Tuning an antibody Fv against Annandia RnfB

The starting design is an antibody Fv modelled against subunit B of the RnfABCDGE type electron transport complex from Annandia, or possibly one domain of it.

Target: MNNKKKKKLRIYAWIDEKNCIGCNKCLKKCPNNAIVGSRGFLHTIINKNCIGCTLCISQCPTKCIDMYTKI

Starting design: VH: EVKLVESGGGLVQPGGSLTLSCATSGFDFYYFRMYWVRQTPEKRLEWVAYIRRLGIDKYYSDAVKGRFTISRDNAKNTLFLQMSRLKSEDTAVYYCARDNRRPLDYWGQGTSVTVSS VL: DVVMTQTPLSLPVSLGDQASISCRSSQSVPDYYGDYYLHWYLQKPGQSPKLLIYKASNRLSGVPDRFSGSGSGTDFTLKISRVEAEDLGVYFCSQDTGGNSVTFGGGTKLEIK

Structure prediction before any mutation:
């Protein structure tokens, strides 16, 4: 009987683009190519590629990366 | 299920102090920005403060800057609001809320603070 | 600072009517992609606010399709195509006003005529 197992909600990274300075560090760290952008330009997350590993968070110098659950 | 439960409200005199708590469960608290929002007796909603996941980046409305301190204990999944130098204008129901990409998608039931002589 | 103005303050309706609630901001605040972080909440009597619509037009999962949000720039609208008793309460809009703050509208009370 399997009714005791809770479904885990998946978490995704998101970038607060208003505070993104385009440093490219998060892109370089992402193991699953979920971040697109280039140096000097805003970066964004491709949700379907994000595995929720959180590795990008520590790379952001403006601390503009956080996690969310899909609404 | 996501739950947010505020506590610590009460009646306090002007100039007094009070600390509110928000116990959370049902989600990975560490990864989310958290808000305090208050509802005045006139039923207006006003944001009070918010805090990013590490507890270092803290932001306050102009109405409470210098008097209130938001904090979080990520090990205990708990959000706090330390209030000092309370004024009658601080009378409100205080809600904690989860920030999920800037909508406040879950709110607690609220805890009432009354600042009255 | 951005000021959010809701109209009307009170909206008396009969069940089954269409309802329309306006939220206007004092300035246009789109993000890089042209999206507005403008949200709608319903507070039923005795309850805390609950999110209905996020980013102007996106219904939260479980919200009936009789609710629709629209708008851009400074002018946003929430419509309810056929009001039901469970829809009664106070509706608030909000907007993220520059990354570090949220401003709420003054509320619109939807009530029975």

Numbering runs sequentially along each chain. Every structure and effect on binding here is a computer prediction, not a measurement.

The heavy chain covers the target's strand residues Trp14 and Asp66 to Tyr68, with heavy-chain Arg52 forming a salt bridge to target Asp66. The light chain reaches target Lys18, Leu42, Thr44 and Ile71.

Round 1. What does heavy-chain R53L do, given that this CDR-H2 arginine rests against target Ile57?

Result: A predicted loss, with no reliable placement of the antibody. Leucine ought to suit an isoleucine neighbour, so the old contact offers no explanation.

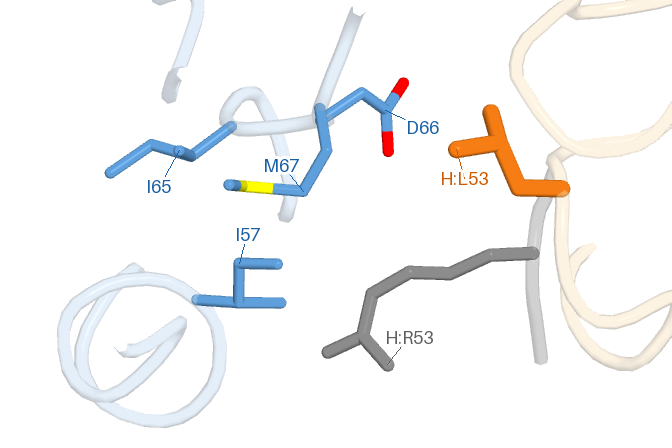
Heavy-chain R53L near target Ile57, Ile65, Asp66 and Met67, with the old side chain gray, the new one orange and target residues blue. The close-ups each come from a single predicted structure, whose polar contacts are dashed; some don't hold up in repeat predictions, and the text doesn't count them.

Round 2. Heavy-chain Phe32, in CDR-H1, lies against target Tyr68 and Thr69. How does F32W fare?

Result: The mutation brings a predicted loss and an uncertain binding mode. The larger ring may not fit the space phenylalanine fills.

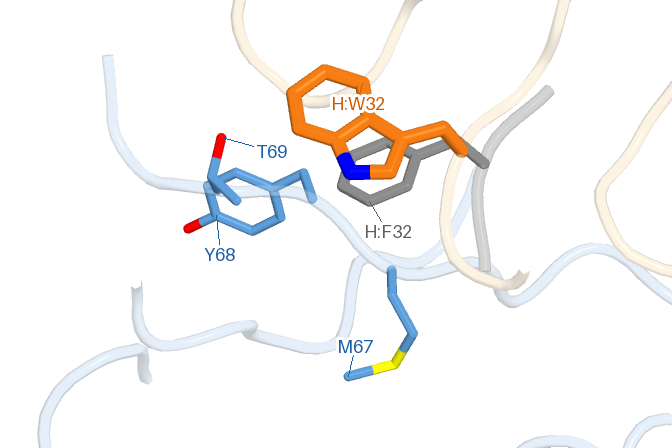
Heavy-chain F32W, laid onto the earlier design's pose, with target Met67, Tyr68 and Thr69.

Round 3. What follows from heavy-chain R33K with light-chain Y33K/G99K? The arginine contacts target Trp14 and Asp66, the tyrosine hydrogen-bonds to target Thr44, and the glycine grazes target Lys18.

Result: A predicted gain, and this becomes the working design. Heavy-chain Lys33 forms a salt bridge with target Asp66, light-chain Lys33 brushes target Glu17, and light-chain Lys99 finds no lasting partner. Heavy-chain Asp28 now meets target Ile11, while heavy-chain Arg52 loses its hydrogen bond to the target Lys63 backbone. The new charge pair may help, but no mutation can be credited alone.

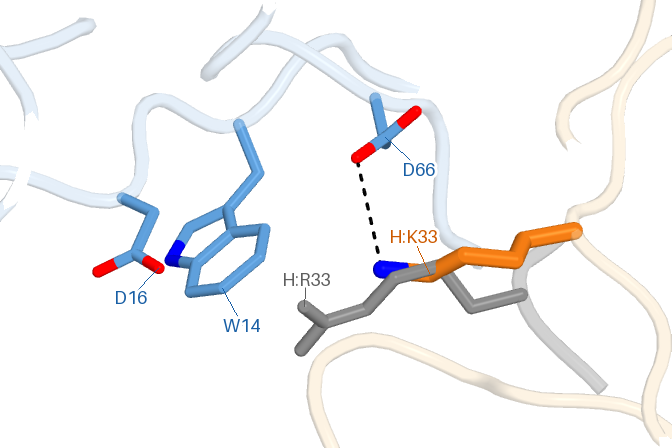
Heavy-chain R33K with target Trp14, Asp16 and Asp66.

Round 4. Light-chain Tyr32, in CDR-L1, now leans on target Glu17 and Leu42. Does Y32L make a difference?

Result: Predicted binding is about unchanged, so tyrosine stays. Leucine keeps only the contact with target Leu42, suggesting that the ring is dispensable.

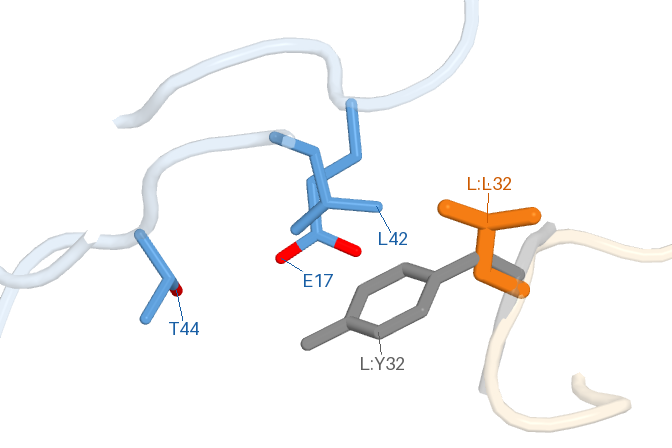
Light-chain Y32L with target Glu17, Leu42 and Thr44.

Round 5. How about heavy-chain R52K/Y59K with light-chain S61K? Arg52, in CDR-H2, lies against target Lys63, hydrogen-bonds to the target Ile65 backbone and pairs with target Asp66. The tyrosine only skims target Lys63, and the serine has no consistent contact.

Result: The predicted loss is large, and no dependable pose emerges. Lysine keeps the charge but lacks arginine's several hydrogen-bonding nitrogens, a plausible cause that the other two mutations leave unproven.

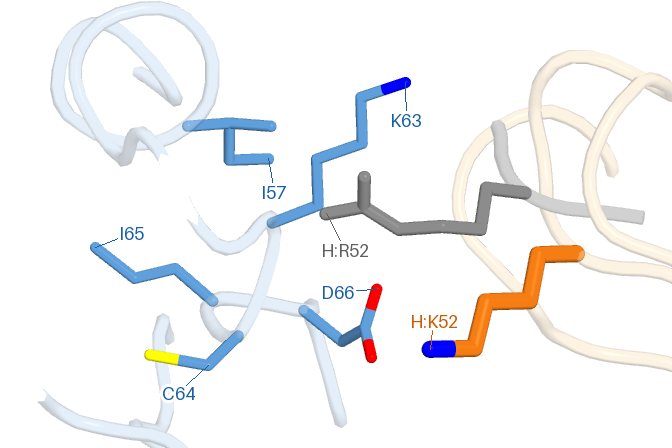
Heavy-chain R52K with target Ile57, Lys63, Cys64, Ile65 and Asp66.

Round 6. What happens with heavy-chain K33N/N100W/R102Y? Lys33 pairs with target Asp66. In CDR-H3, Asn100 contacts target Tyr68 and Thr69, bonding to the latter's backbone, and Arg102 lies on target Trp14 while pairing with target Asp16.

Result: A large predicted loss leaves the antibody's position unclear. Removing the side chains behind two salt bridges and a hydrogen bond probably costs too much, though their shares are unknown.

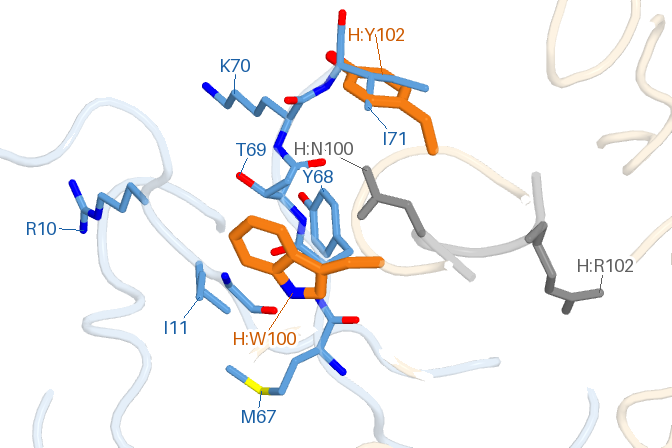
Heavy-chain N100W/R102Y, laid onto the earlier design's pose, with target Arg10, Ile11, Tyr12 and Met67 through Ile71.

Round 7. Heavy-chain Pro103, in CDR-H3, only just reaches Ile71 at the end of the target chain. What comes of P103I?

Result: This is a predicted gain, and it joins the working design. Isoleucine nestles against target Ile71, probably burying more nonpolar surface than proline could.

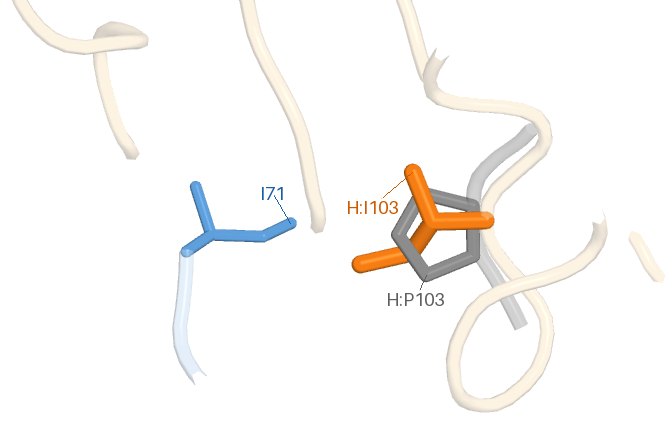
Heavy-chain P103I with target Ile71.

Round 8. What about heavy-chain D57T with light-chain Y32D? The CDR-H2 aspartate forms a salt bridge with target Lys63, and the tyrosine contacts target Glu17 and Leu42.

Result: Together they give a large predicted loss, with no trustworthy arrangement of the complex. One mutation removes a charge pair, and the other puts an acid beside a glutamate and a leucine. Either could be responsible.

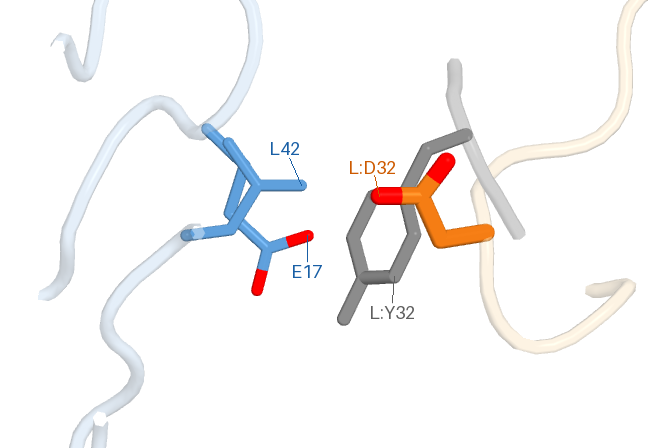
Light-chain Y32D with target Glu17 and Leu42.

Round 9. How does the design respond to heavy-chain N100L/D105F with light-chain G98Y? Asn100 hydrogen-bonds to the target Thr69 backbone, Asp105 grazes target Ile71, and the glycine grazes target Asn19.

Result: The outcome is a large predicted loss, and the pose is uncertain. Leucine's side chain cannot make asparagine's hydrogen bond, but the two added rings could also crowd the loops.

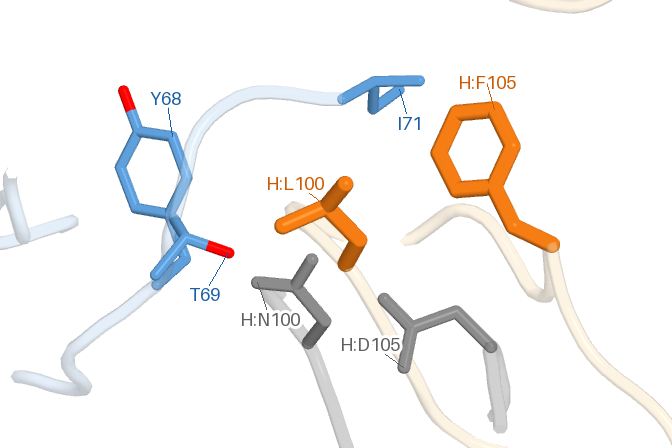
Heavy-chain N100L/D105F with target Tyr68, Thr69 and Ile71.

Round 10. Heavy-chain Arg101, in CDR-H3, lies against target Trp14 and Tyr68 and hydrogen-bonds to the latter. What is the effect of R101Y?

Result: A predicted loss. Tyrosine touches both rings but misses the hydrogen bond. That bond probably matters, as may the attraction between a positive charge and aromatic rings.

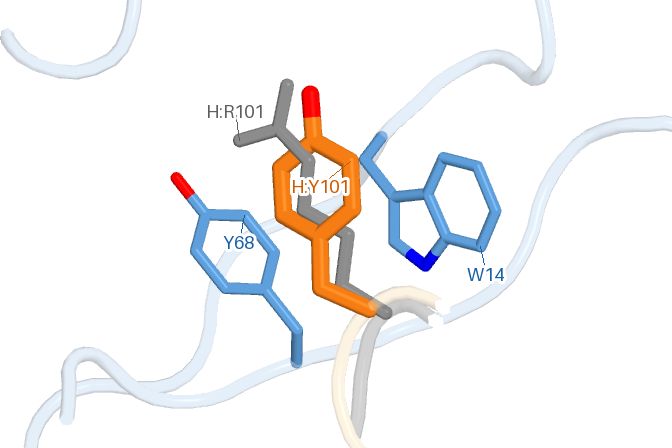
Heavy-chain R101Y with target Trp14 and Tyr68.

Round 11. Light-chain Tyr32 still contacts target Glu17 and Leu42. What if Y32F removes its hydroxyl?

Result: The prediction hardly moves, and the mutation is not kept. Phenylalanine holds both contacts and adds target Lys18, so the hydroxyl seems to contribute little.

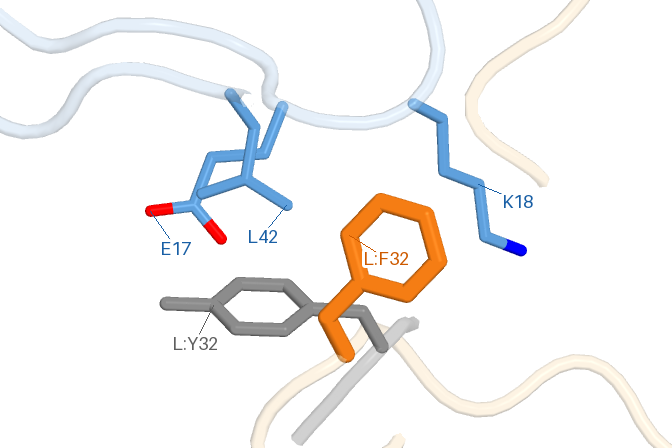
Light-chain Y32F with target Glu17, Lys18 and Leu42.

Round 12. What does heavy-chain R101P do, replacing the arginine that contacts target Trp14 and bonds to target Tyr68?

Result: Here the predicted loss is large. Proline touches target Trp14, Met67 and Tyr68, but an extra neighbour apparently cannot replace the charge and hydrogen bond. Its rigid backbone may also strain the loop.

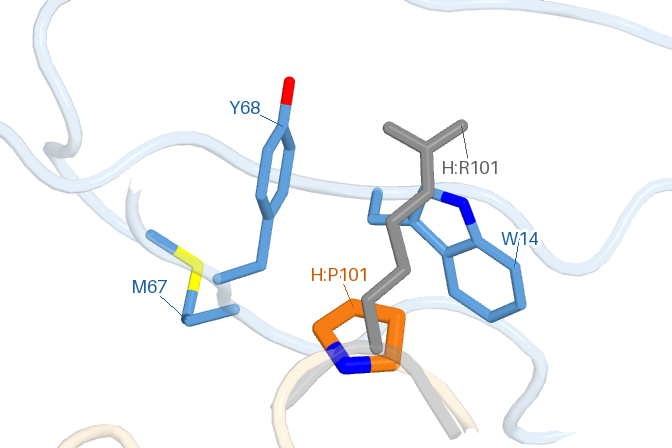
Heavy-chain R101P with target Trp14, Met67 and Tyr68.

Round 13. And heavy-chain Y59K/R101G? Tyr59 skims target Lys63, while Arg101 engages target Trp14 and Tyr68.

Result: The pair produces a large predicted loss. Lysine makes no stable contact, and glycine only brushes target Trp14, Met67 and Tyr68, although light-chain Tyr37 now reaches target Trp14. Losing the arginine is the likelier cause, given rounds 10 and 12.

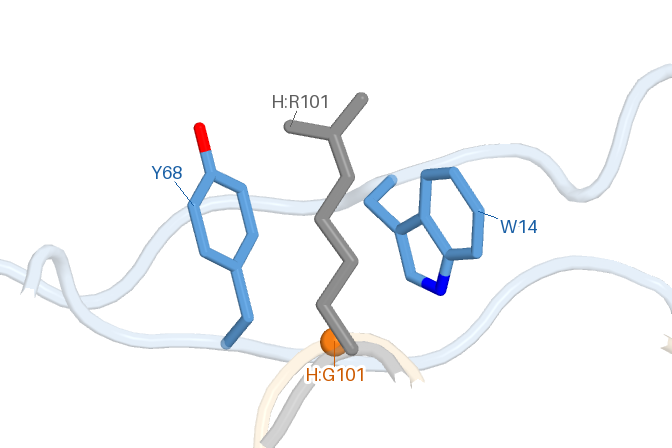
Heavy-chain R101G with target Trp14 and Tyr68.

Round 14. What happens when heavy-chain R53L and light-chain Y32L come together? The arginine now contacts target Thr54 and Ile57, hydrogen-bonding to the threonine, and the tyrosine rests on target Glu17 and Leu42.

Result: A predicted gain carries both into the working design. Heavy-chain Leu53 sits against target Ile57, light-chain Leu32 meets target Glu17 and Lys18, and heavy-chain Asp28 gains a salt bridge with target Lys8. Separately, in earlier designs, R53L gave a predicted loss and Y32L no change. Their effect seems to depend on the surrounding mutations, and the contacts do not settle why.

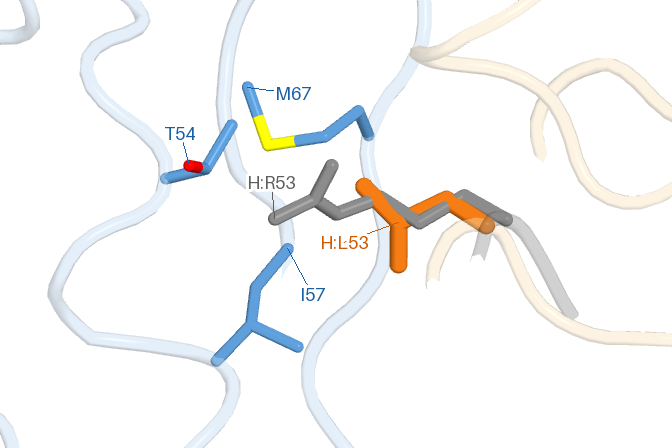
Heavy-chain R53L with target Thr54, Ile57 and Met67.

Round 15. Light-chain Asn100, in CDR-L3, has no regular partner on the target. Does N100D matter?

Result: Predicted binding stays about level, and asparagine is retained. Aspartate finds no partner either, which may explain the indifference, though light-chain Pro30 loses its backbone hydrogen bond to target Lys18.

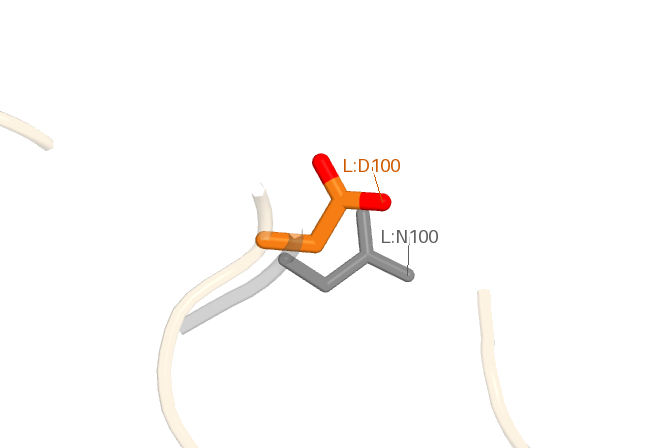
Light-chain N100D, with no target residue close enough to be drawn.

Round 16. What do we get from heavy-chain Y31R/R101P/D105K? Tyr31, in CDR-H1, covers target Ile11, Thr54 and Met67, Arg101 engages target Trp14 and Tyr68, and Asp105 grazes target Ile71.

Result: A large predicted loss, despite several new contacts. Arg31 keeps target Ile11 and Thr54, gives up Met67 and bonds to the target Gly52 backbone. Pro101 touches target Trp14 and Asp66 through Tyr68, and Lys105 lies against target Ile71. Heavy-chain Arg98 bonds to target Thr69 and light-chain Leu60 reaches target Ile71, but the salt bridge to target Lys8 disappears. R101P could suffice to explain the outcome, as round 12 suggests.

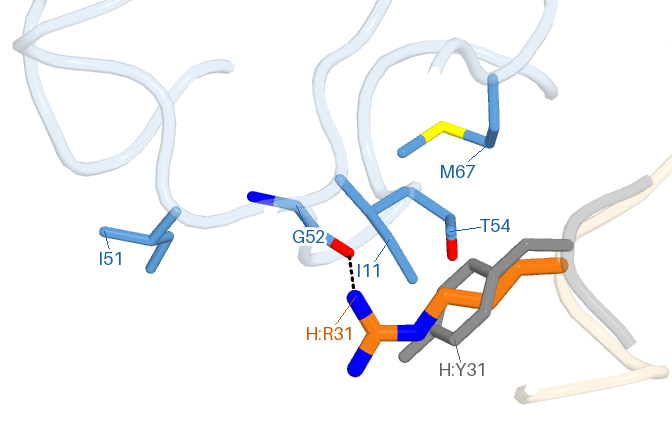
Heavy-chain Y31R with target Ile11, Ile51, Gly52, Thr54 and Met67.

The best design is therefore that of round 14, carrying heavy-chain R33K/R53L/P103I and light-chain Y32L/Y33K/G99K. It shows a large predicted gain over the start, with a moderately confident interface.

Final design: VH: EVKLVESGGGLVQPGGSLTLSCATSGFDFYYFKMYWVRQTPEKRLEWVAYIRLLGIDKYYSDAVKGRFTISRDNAKNTLFLQMSRLKSEDTAVYYCARDNRRILDYWGQGTSVTVSS VL: DVVMTQTPLSLPVSLGDQASISCRSSQSVPDLKGDYYLHWYLQKPGQSPKLLIYKASNRLSGVPDRFSGSGSGTDFTLKISRVEAEDLGVYFCSQDTGKNSVTFGGGTKLEIK

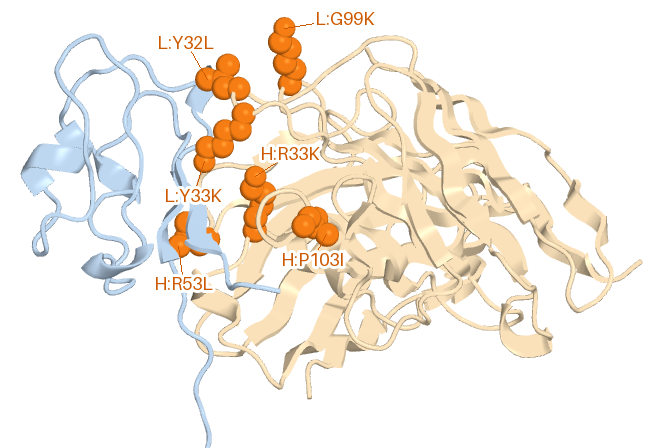
The final complex, with the target pale blue, the binder pale orange and side chains that differ from the start as orange spheres.

So what does this target want? The predictions favor arginine at heavy-chain 101 against target Trp14 and Tyr68, phenylalanine over tryptophan at heavy-chain 32, and isoleucine at heavy-chain 103 against target Ile71. Less directly, since these changed only in groups, they favor heavy-chain Lys33 and Arg52 at target Asp66, heavy-chain Asp57 at target Lys63, and heavy-chain Asn100 at the target Thr69 backbone.

Light-chain 32 accepts tyrosine, phenylalanine or leucine, while leucine at heavy-chain 53 is favored only in the later combination. The main thing to avoid is trading these salt bridges and hydrogen bonds, above all the bond from heavy-chain Arg101, for bulk or a greater number of neighbours.